Interviewer: What chemical problem does this site on the SnoaL-like domain-containing protein pose for a nanobody?

Designer: It mixes exposed aliphatic groups, a cluster of aromatic rings and a loop bearing a glutamate. A binder has to cover the greasy surfaces while satisfying the polar groups beside them. All structures and outcomes here come from a computed model, so they are plausible but untested.

Interviewer: The target sequence is: MWIGKNVKPESFAKAFFDAVAAQDAAALIGFFTPDASVRWHCTNECFTAAQYVLANCEYPGDWASEVEHVHSLEEQDLIITVARVWLRQEGRSFHVTSFFHMEGAQITSLDEYWGDDGDAPKWRQDMNIGAPIK

The starting nanobody, numbered sequentially rather than by an antibody scheme, is: QVQLVESGGGLVQAGGSLRLSCAASGLTFSDYAMGWFRQAPGKEREFVAAILRSGFTLYADSVKGRFTISRDNSKNTQYLQMNSLKPEDTAVYYCAAMVLGPPPSLPGEVYWGQGTQVTVSS

Predicted starting complex, target first:
Amino acid sequence: MWIGKNVKPESFAKAFFDAVAAQDAAALIGFFTPDASVRWHCTNECFTAAQYVLANCEYPGDWASEVEHVHSLEEQDLIITVARVWLRQEGRSFHVTSFFHMEGAQITSLDEYWGDDGDAPKWRQDMNIGAPIK
Amino acid sequence: QVQLVESGGGLVQAGGSLRLSCAASGLTFSDYAMGWFRQAPGKEREFVAAILRSGFTLYADSVKGRFTISRDNSKNTQYLQMNSLKPEDTAVYYCAAMVLGPPPSLPGEVYWGQGTQVTVSS
Repeated sequence: MWIGKNVKPESFAKAFFDAVAAQDAAALIGFFTPDASVRWHCTNECFTAAQYVLANCEYPGDWASEVEHVHSLEEQDLIITVARVWLRQEGRSFHVTSFFHMEGAQITSLDEYWGDDGDAPKWRQDMNIGAPIK
Repeated sequence: QVQLVESGGGLVQAGGSLRLSCAASGLTFSDYAMGWFRQAPGKEREFVAAILRSGFTLYADSVKGRFTISRDNSKNTQYLQMNSLKPEDTAVYYCAAMVLGPPPSLPGEVYWGQGTQVTVSS
């Protein structure tokens, strides 16, 4: 039996977003305490863990993820991540910033800020400002 | 054409049981998450239970341990077994077939049944 020490933030983030990309409902629900909540702030939505898994796991396709940044504020039981999540074949791509409020290895609340990846607006392209990151 | 038809609603005493059924036509059941939602008079619709394409089940906290969702893919039918019913469970219950996804900007698709009334008397 594992008796919890501090979770390694990078390993936690990878496991979480791997489960997101795999649409692995059993793994995802297992990350949360029973009374956890998830907030999607850009659409003003608050979910229970069950509702989050329902909303998050049933869009068909070949999903992938990459965790780009992980930060930990251990004294506040807080893990902050930036991840890219995308459909391999359809070109739909997203970045999400996630604030994981932790109790041991489990999430008590999750605040997320999702953004669609896409081209810069044409008016900025025409001005030739904002060089590509990649 | 997708059609979802609920049955099994009715009047029942508190502490009793009901089994709701939802038969689907115009869709292949294994391609969808299936679920139940309910709406009481003067309240907003709320999630009750879902069974995912994988067979994994999800429940609202208010019904967990009392309700059981299941499906029979050979009959293109899903079921909601409702035990230990309470007056607070009184609502119209709607069957749903869902394609839902990760972030909010992706289009979802939900097909709804017409609903079946469940009334739990005290």

How do they meet?

Designer: The binder's CDR2 covers the target's helices and forms a salt bridge from Arg53 to target Glu58. CDR3 follows the backbone of that loop into the aromatic cluster. Each design is compared with the template, meaning the best so far.

Interviewer: What comes of P102M with P103Y?

Designer: In CDR3, Pro102 touches target Asn56, Tyr59 and Trp63, and Pro103 touches Trp63, Phe94 and Trp114. The pair is predicted to be tolerated, without gain, so the template stays. Methionine trades Tyr59 for Val20, tyrosine adds Val85, and binder Leu100 loses target Ala55. Gains and losses may cancel.

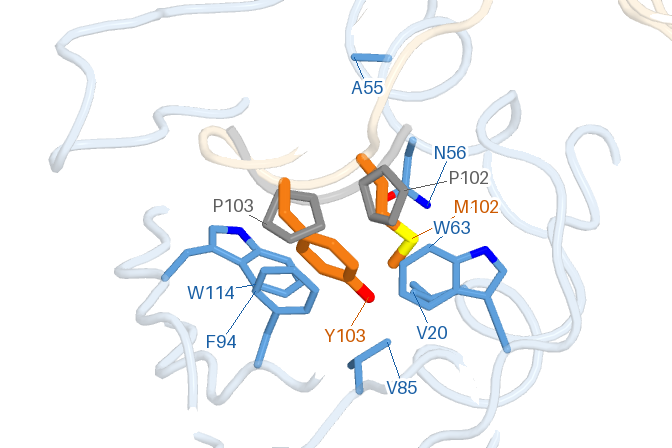
P102M and P103Y near target Trp63, Phe94 and Trp114, with old side chains gray, new ones orange and target residues blue. Each close-up shows one of several predicted models, with close polar atoms joined by dashes; the discussion ignores those that don't recur across predictions.

Interviewer: And G101K?

Designer: This CDR3 glycine only grazes target Trp40, Ala55, Asn56 and Tyr59. The lysine design is inferior by the score, and the model cannot place it reliably. Perhaps the loop needs glycine's small size or backbone freedom.

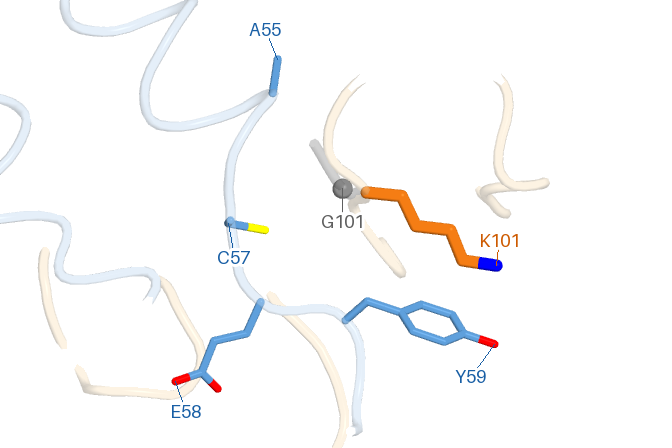
G101K beside target Ala55, Glu58 and Tyr59.

Interviewer: What about G101R with L106V?

Designer: Besides that glycine, this replaces Leu106, which rests against target Tyr59, Trp63 and Phe94. The pair is predicted to be very damaging, with no dependable pose. Arginine may crowd the loop, and valine may fall short of the rings.

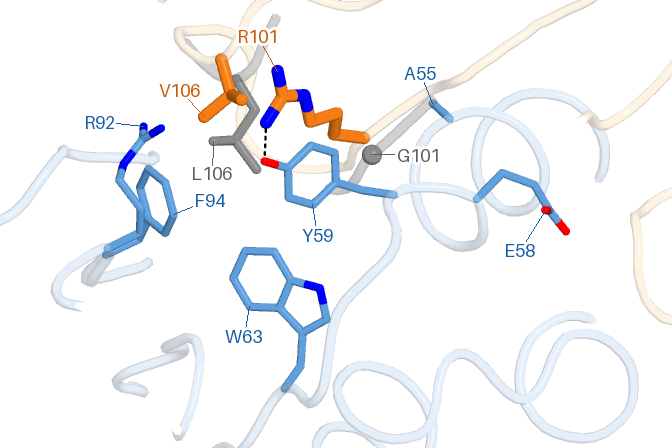
L106V and G101R with target Tyr59, Trp63 and Phe94.

Interviewer: How does F56N with G101L fare?

Designer: The glycine changes along with Phe56 of CDR2, which covers target Ala25, Ala26 and Ile29. The modelled interface deteriorates sharply, and the pose is uncertain. Asparagine seems a poor match for that nonpolar patch, but leucine could equally be responsible.

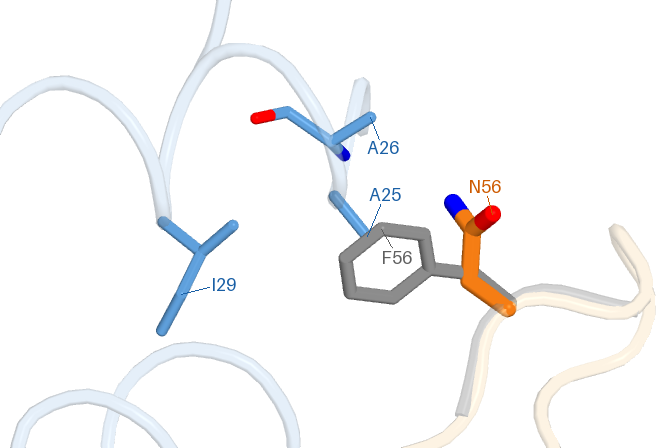
F56N beside target Ala25, Ala26 and Ile29.

Interviewer: What does A33T do?

Designer: Ala33 in CDR1 touches target Glu58. The substitution is predicted to be advantageous and enters the template. Threonine keeps that contact, while binder Met98 loses target Leu54 and Pro102 loses Trp63. A hydroxyl may suit the carboxylate, though these contacts don't explain the gain.

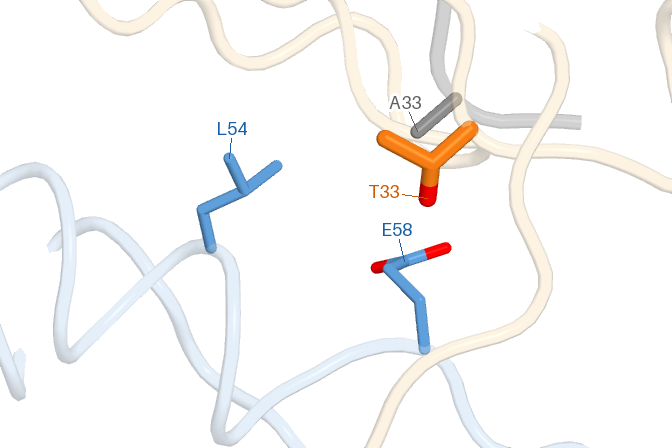
A33T near target Leu54 and Glu58.

Interviewer: And V99R with L100F?

Designer: In CDR3, Val99 touches target Tyr59 and Pro60. Leu100 lies on Leu54 and Ala55, its backbone hydrogen-bonded to Tyr59. The modelled interface improves, and both are carried forward. Arginine retains only Pro60, while phenylalanine keeps the packing and bonds through its backbone to Glu58 as well. That pairing may help, but neither substitution is isolated.

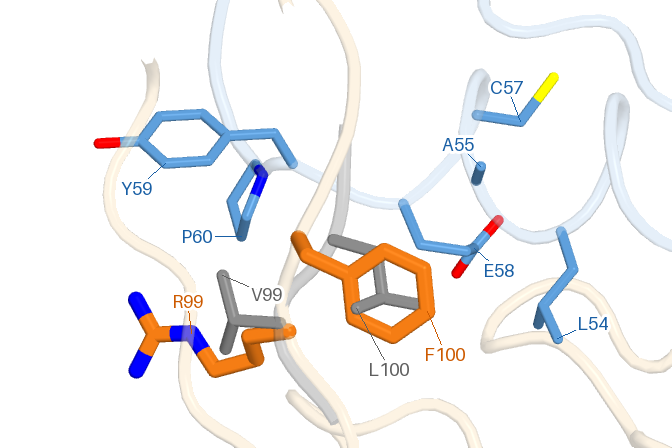
L100F and V99R along target Leu54, Ala55, Glu58 and Pro60.

Interviewer: What happens with L58G, M98F, G101E and L106I?

Designer: Leu58 in CDR2 covers target Ala50, Val53 and Leu54, and Met98 in CDR3 also meets Leu54. Gly101 now makes a backbone hydrogen bond to target Ala55, and Leu106 sits among the aromatics. This design is far inferior by the score, with no trustworthy placement. Stripping away a leucine and filling the glycine position are both plausible causes.

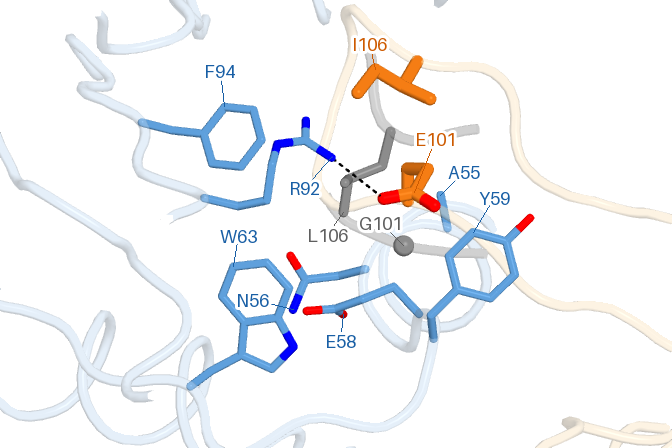
G101E and L106I with target Ala55, Tyr59, Trp63 and Phe94.

Interviewer: What about F29I, D31T, T33A and F100I?

Designer: Phe29 and Asp31 in CDR1 have no lasting target contact. Thr33 now hydrogen-bonds to target Glu58, and Phe100 covers Leu54 and Ala55. The design is superior by the score and becomes the template. The new residues at 29 and 31 also stay clear of the target, alanine touches Glu58 without the bond, and isoleucine preserves phenylalanine's contacts. Binder Arg53 gains a hydrogen bond to the backbone of target Cys57, while Pro103 loses Trp63 and Pro104 loses Trp40. A better-seated arginine may contribute, but no single substitution can be credited.

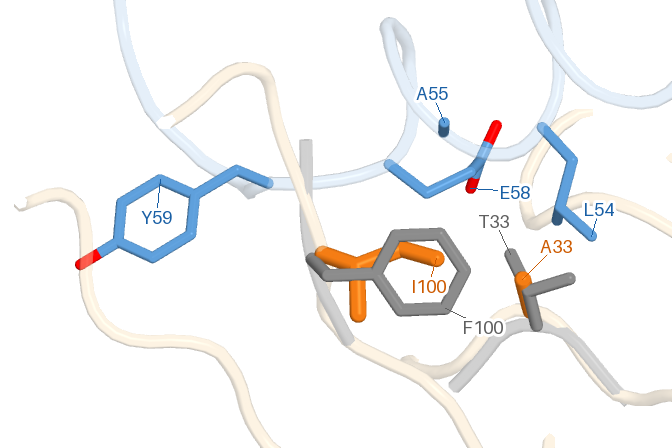
F100I and T33A near target Leu54, Ala55 and Glu58.

Interviewer: And A33V?

Designer: The restored alanine lies against target Glu58. Valine is predicted to be strongly damaging. It still touches Glu58, but binder Arg53 loses its backbone-mediated bonds with Cys57 and Glu58, and binder Ala50 loses target Leu54. Since similarly shaped threonine helps an earlier template, the trouble may be added bulk without a hydroxyl for the carboxylate.

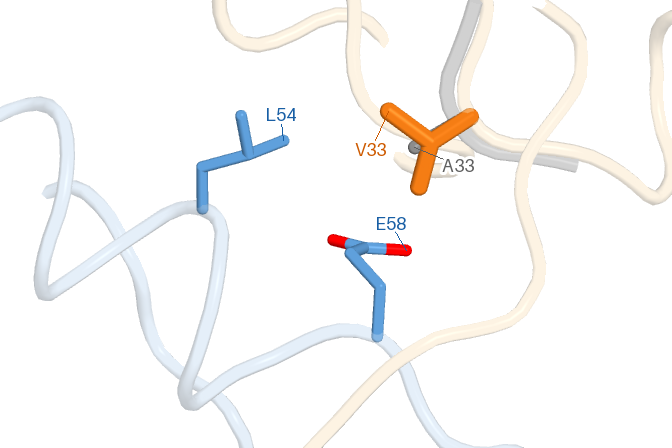
A33V near target Leu54 and Glu58.

Interviewer: How does P102Q fare?

Designer: Pro102 now rests against target Trp40, Asn56 and Trp114. With glutamine, the modelled interface deteriorates greatly. It keeps those contacts and even adds hydrogen bonds to Asn56 and the Ala55 backbone, so the contacts don't account for this. Burying an amide may be costly where nonpolar methionine, alongside P103Y, is tolerated.

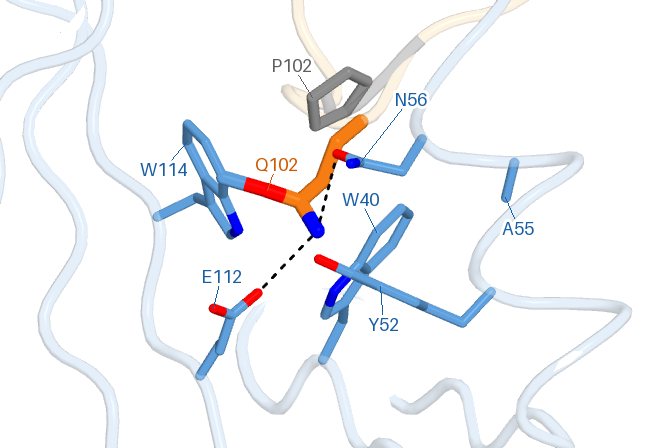
P102Q among target Trp40, Asn56 and Trp114.

Interviewer: What does R53D do?

Designer: Besides its salt bridge, Arg53 hydrogen-bonds with target Gln23, Cys57 and Glu58, and lies against Pro60. The substitution is predicted to be severely damaging. Aspartate loses this network and puts a negative charge near Glu58, probably adding repulsion.

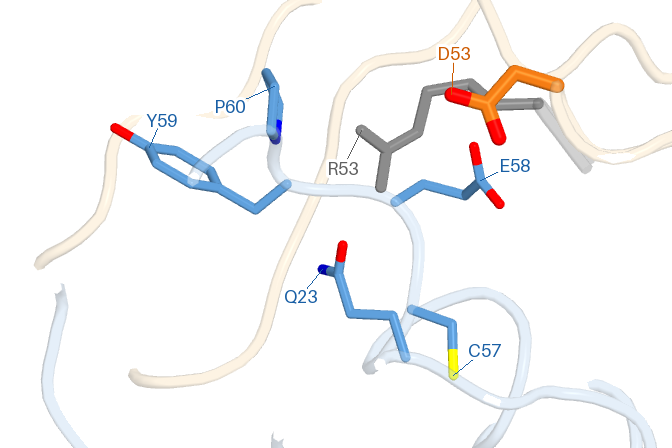
R53D with target Gln23, Cys57, Glu58 and Pro60.

Interviewer: What of I29F, T31S, R99V and I100L?

Designer: Binder Ile29 and Thr31 make no stable contact, Arg99 touches target Pro60, and Ile100 lies along the target's helix and loop. The result is much inferior by the score. Packing persists, but leucine lacks the backbone bond to Glu58, and Arg53 loses its backbone-mediated bonds with Cys57 and Glu58. The target loop seems less well held, though which substitution does this is unclear.

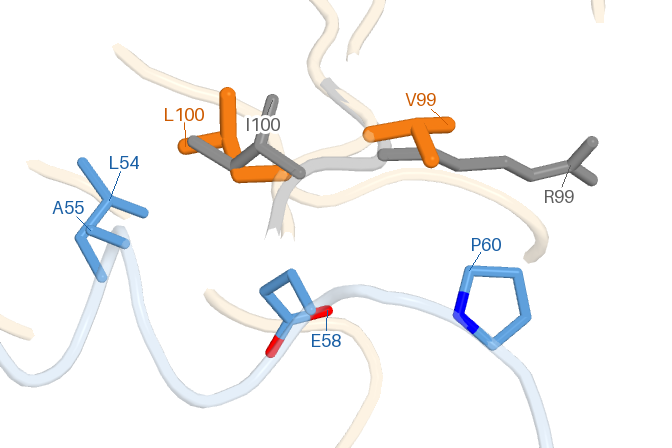
I100L and R99V near target Leu54, Glu58 and Pro60.

Interviewer: And R99T alone?

Designer: Arginine's one partner is target Pro60. The modelled interface deteriorates, although threonine touches Pro60 too. Contacts offer no explanation, but arginine's length or charge might suit the neighborhood of Glu58.

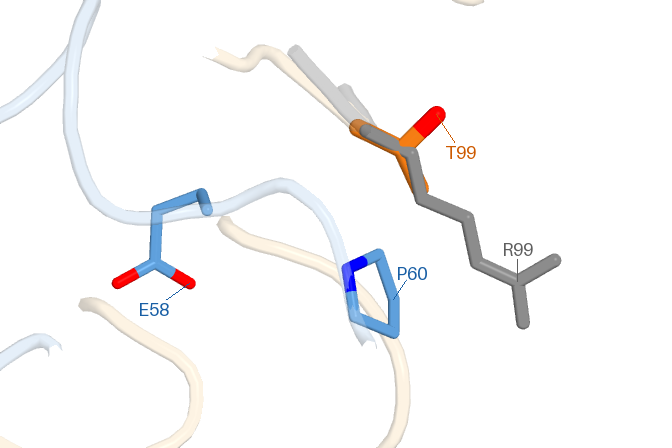
R99T beside target Glu58 and Pro60.

Interviewer: What about P103A?

Designer: In this template, Pro103 touches target Trp40. The substitution is predicted to be advantageous and is kept. Alanine meets Phe94 instead, and binder Pro107 gains target Arg92. Removing one ring from a run of prolines may let CDR3 settle better.

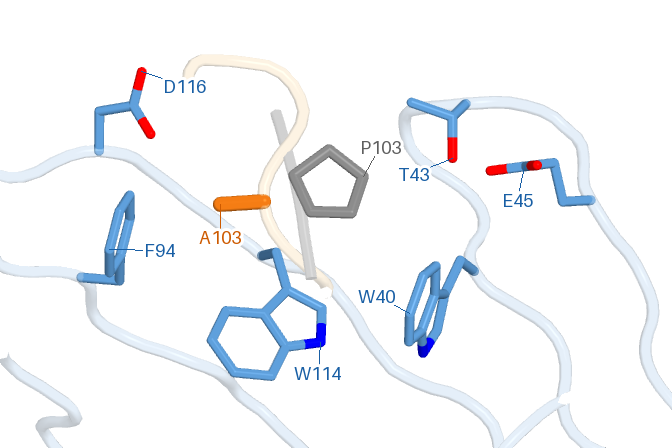
P103A among target Trp40, Phe94 and Trp114.

Interviewer: How do L52F, R99I, P104Y and L106F fare together?

Designer: Leu52 in CDR2 touches target Glu58, Arg99 meets Pro60, Pro104 meets Thr43, and Leu106 lies among the rings. The combination is predicted to be highly damaging and yields no reliable pose. Three added aromatics may overfill the interface, and losing arginine may also matter.

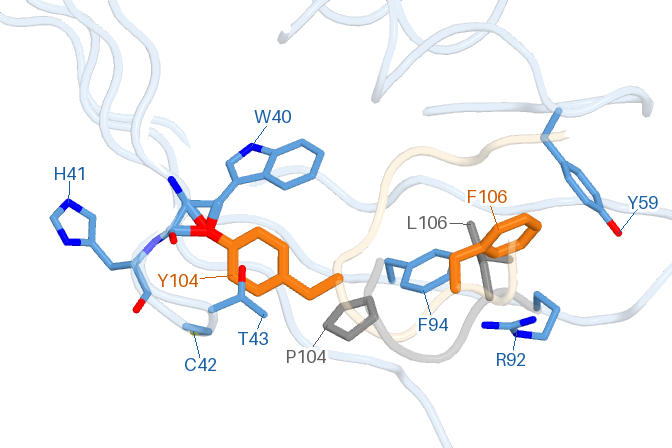
L106F and P104Y near target Thr43, Tyr59 and Phe94.

Interviewer: And R53H?

Designer: This again replaces the arginine spanning target Gln23, Cys57, Glu58 and Pro60. The design is inferior by the score. Histidine still touches and hydrogen-bonds to Glu58, but loses the salt bridge and the other partners. Being shorter and mostly neutral, it likely does only part of the job.

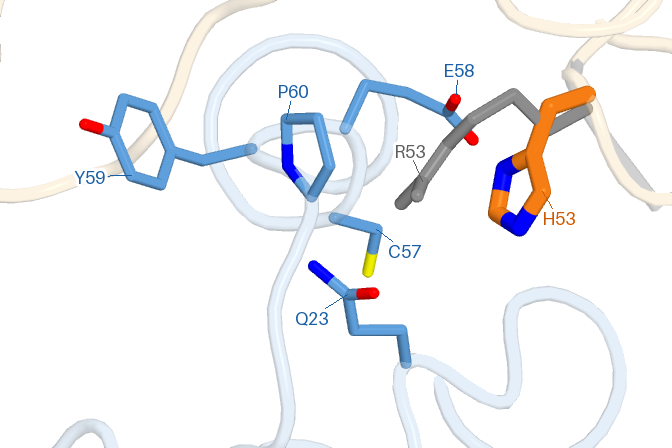
R53H with target Gln23, Cys57, Glu58 and Pro60.

Interviewer: What comes of P102D?

Designer: The proline sits against target Trp40, Asn56 and Trp114. The modelled interface deteriorates steeply, leaving the pose unresolved. As with glutamine, a polar group probably sits badly beside the tryptophans.

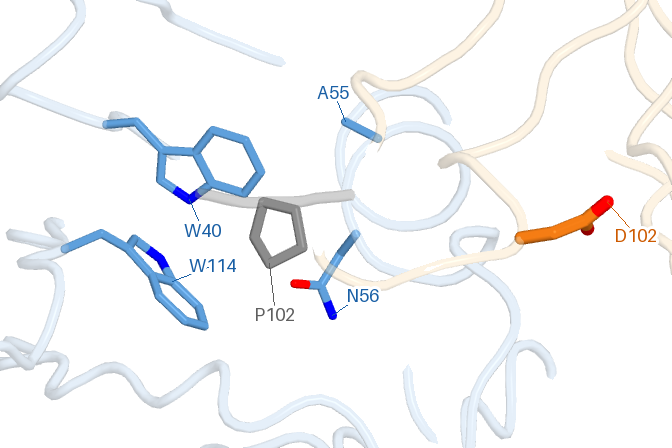
P102D laid onto the earlier design's pose, with target Trp40, Asn56 and Trp114.

Interviewer: Which design is best overall?

Designer: The one carrying F29I, D31T, V99R, L100I and P103A. It is far superior to the start by the score, and its interface is confidently modelled.

Its sequence is: QVQLVESGGGLVQAGGSLRLSCAASGLTISTYAMGWFRQAPGKEREFVAAILRSGFTLYADSVKGRFTISRDNSKNTQYLQMNSLKPEDTAVYYCAAMRIGPAPSLPGEVYWGQGTQVTVSS

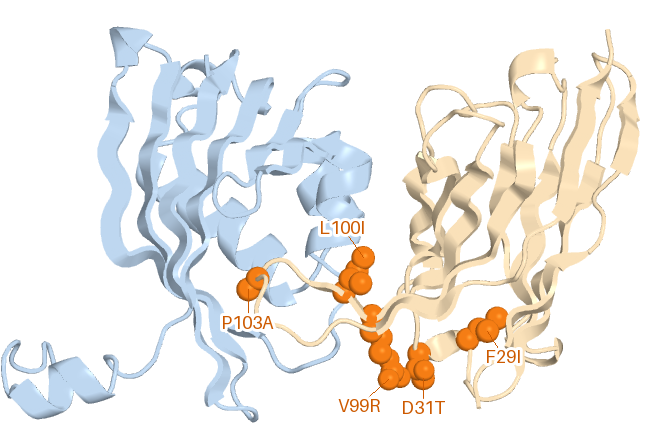
The final complex, with the target pale blue, the binder pale orange and side chains that differ from the start as orange spheres.

Interviewer: So what does this target want from a binder?

Designer: The predictions favor arginine at binder position 53 to hold target Glu58 and its neighbors, with alanine, or possibly threonine, at 33. In CDR3 they favor arginine at 99, a hydrophobic residue at 100 whose backbone pairs with the target loop, glycine at 101, proline or perhaps another nonpolar residue at 102, and alanine at 103. Binder Phe56 and Leu58 cover the helices and Leu106 meets the aromatics, though these three are never varied alone. The predictions disfavor negative charge at 53, valine at 33, larger residues at 101 and polar groups at 102, even ones that add hydrogen bonds.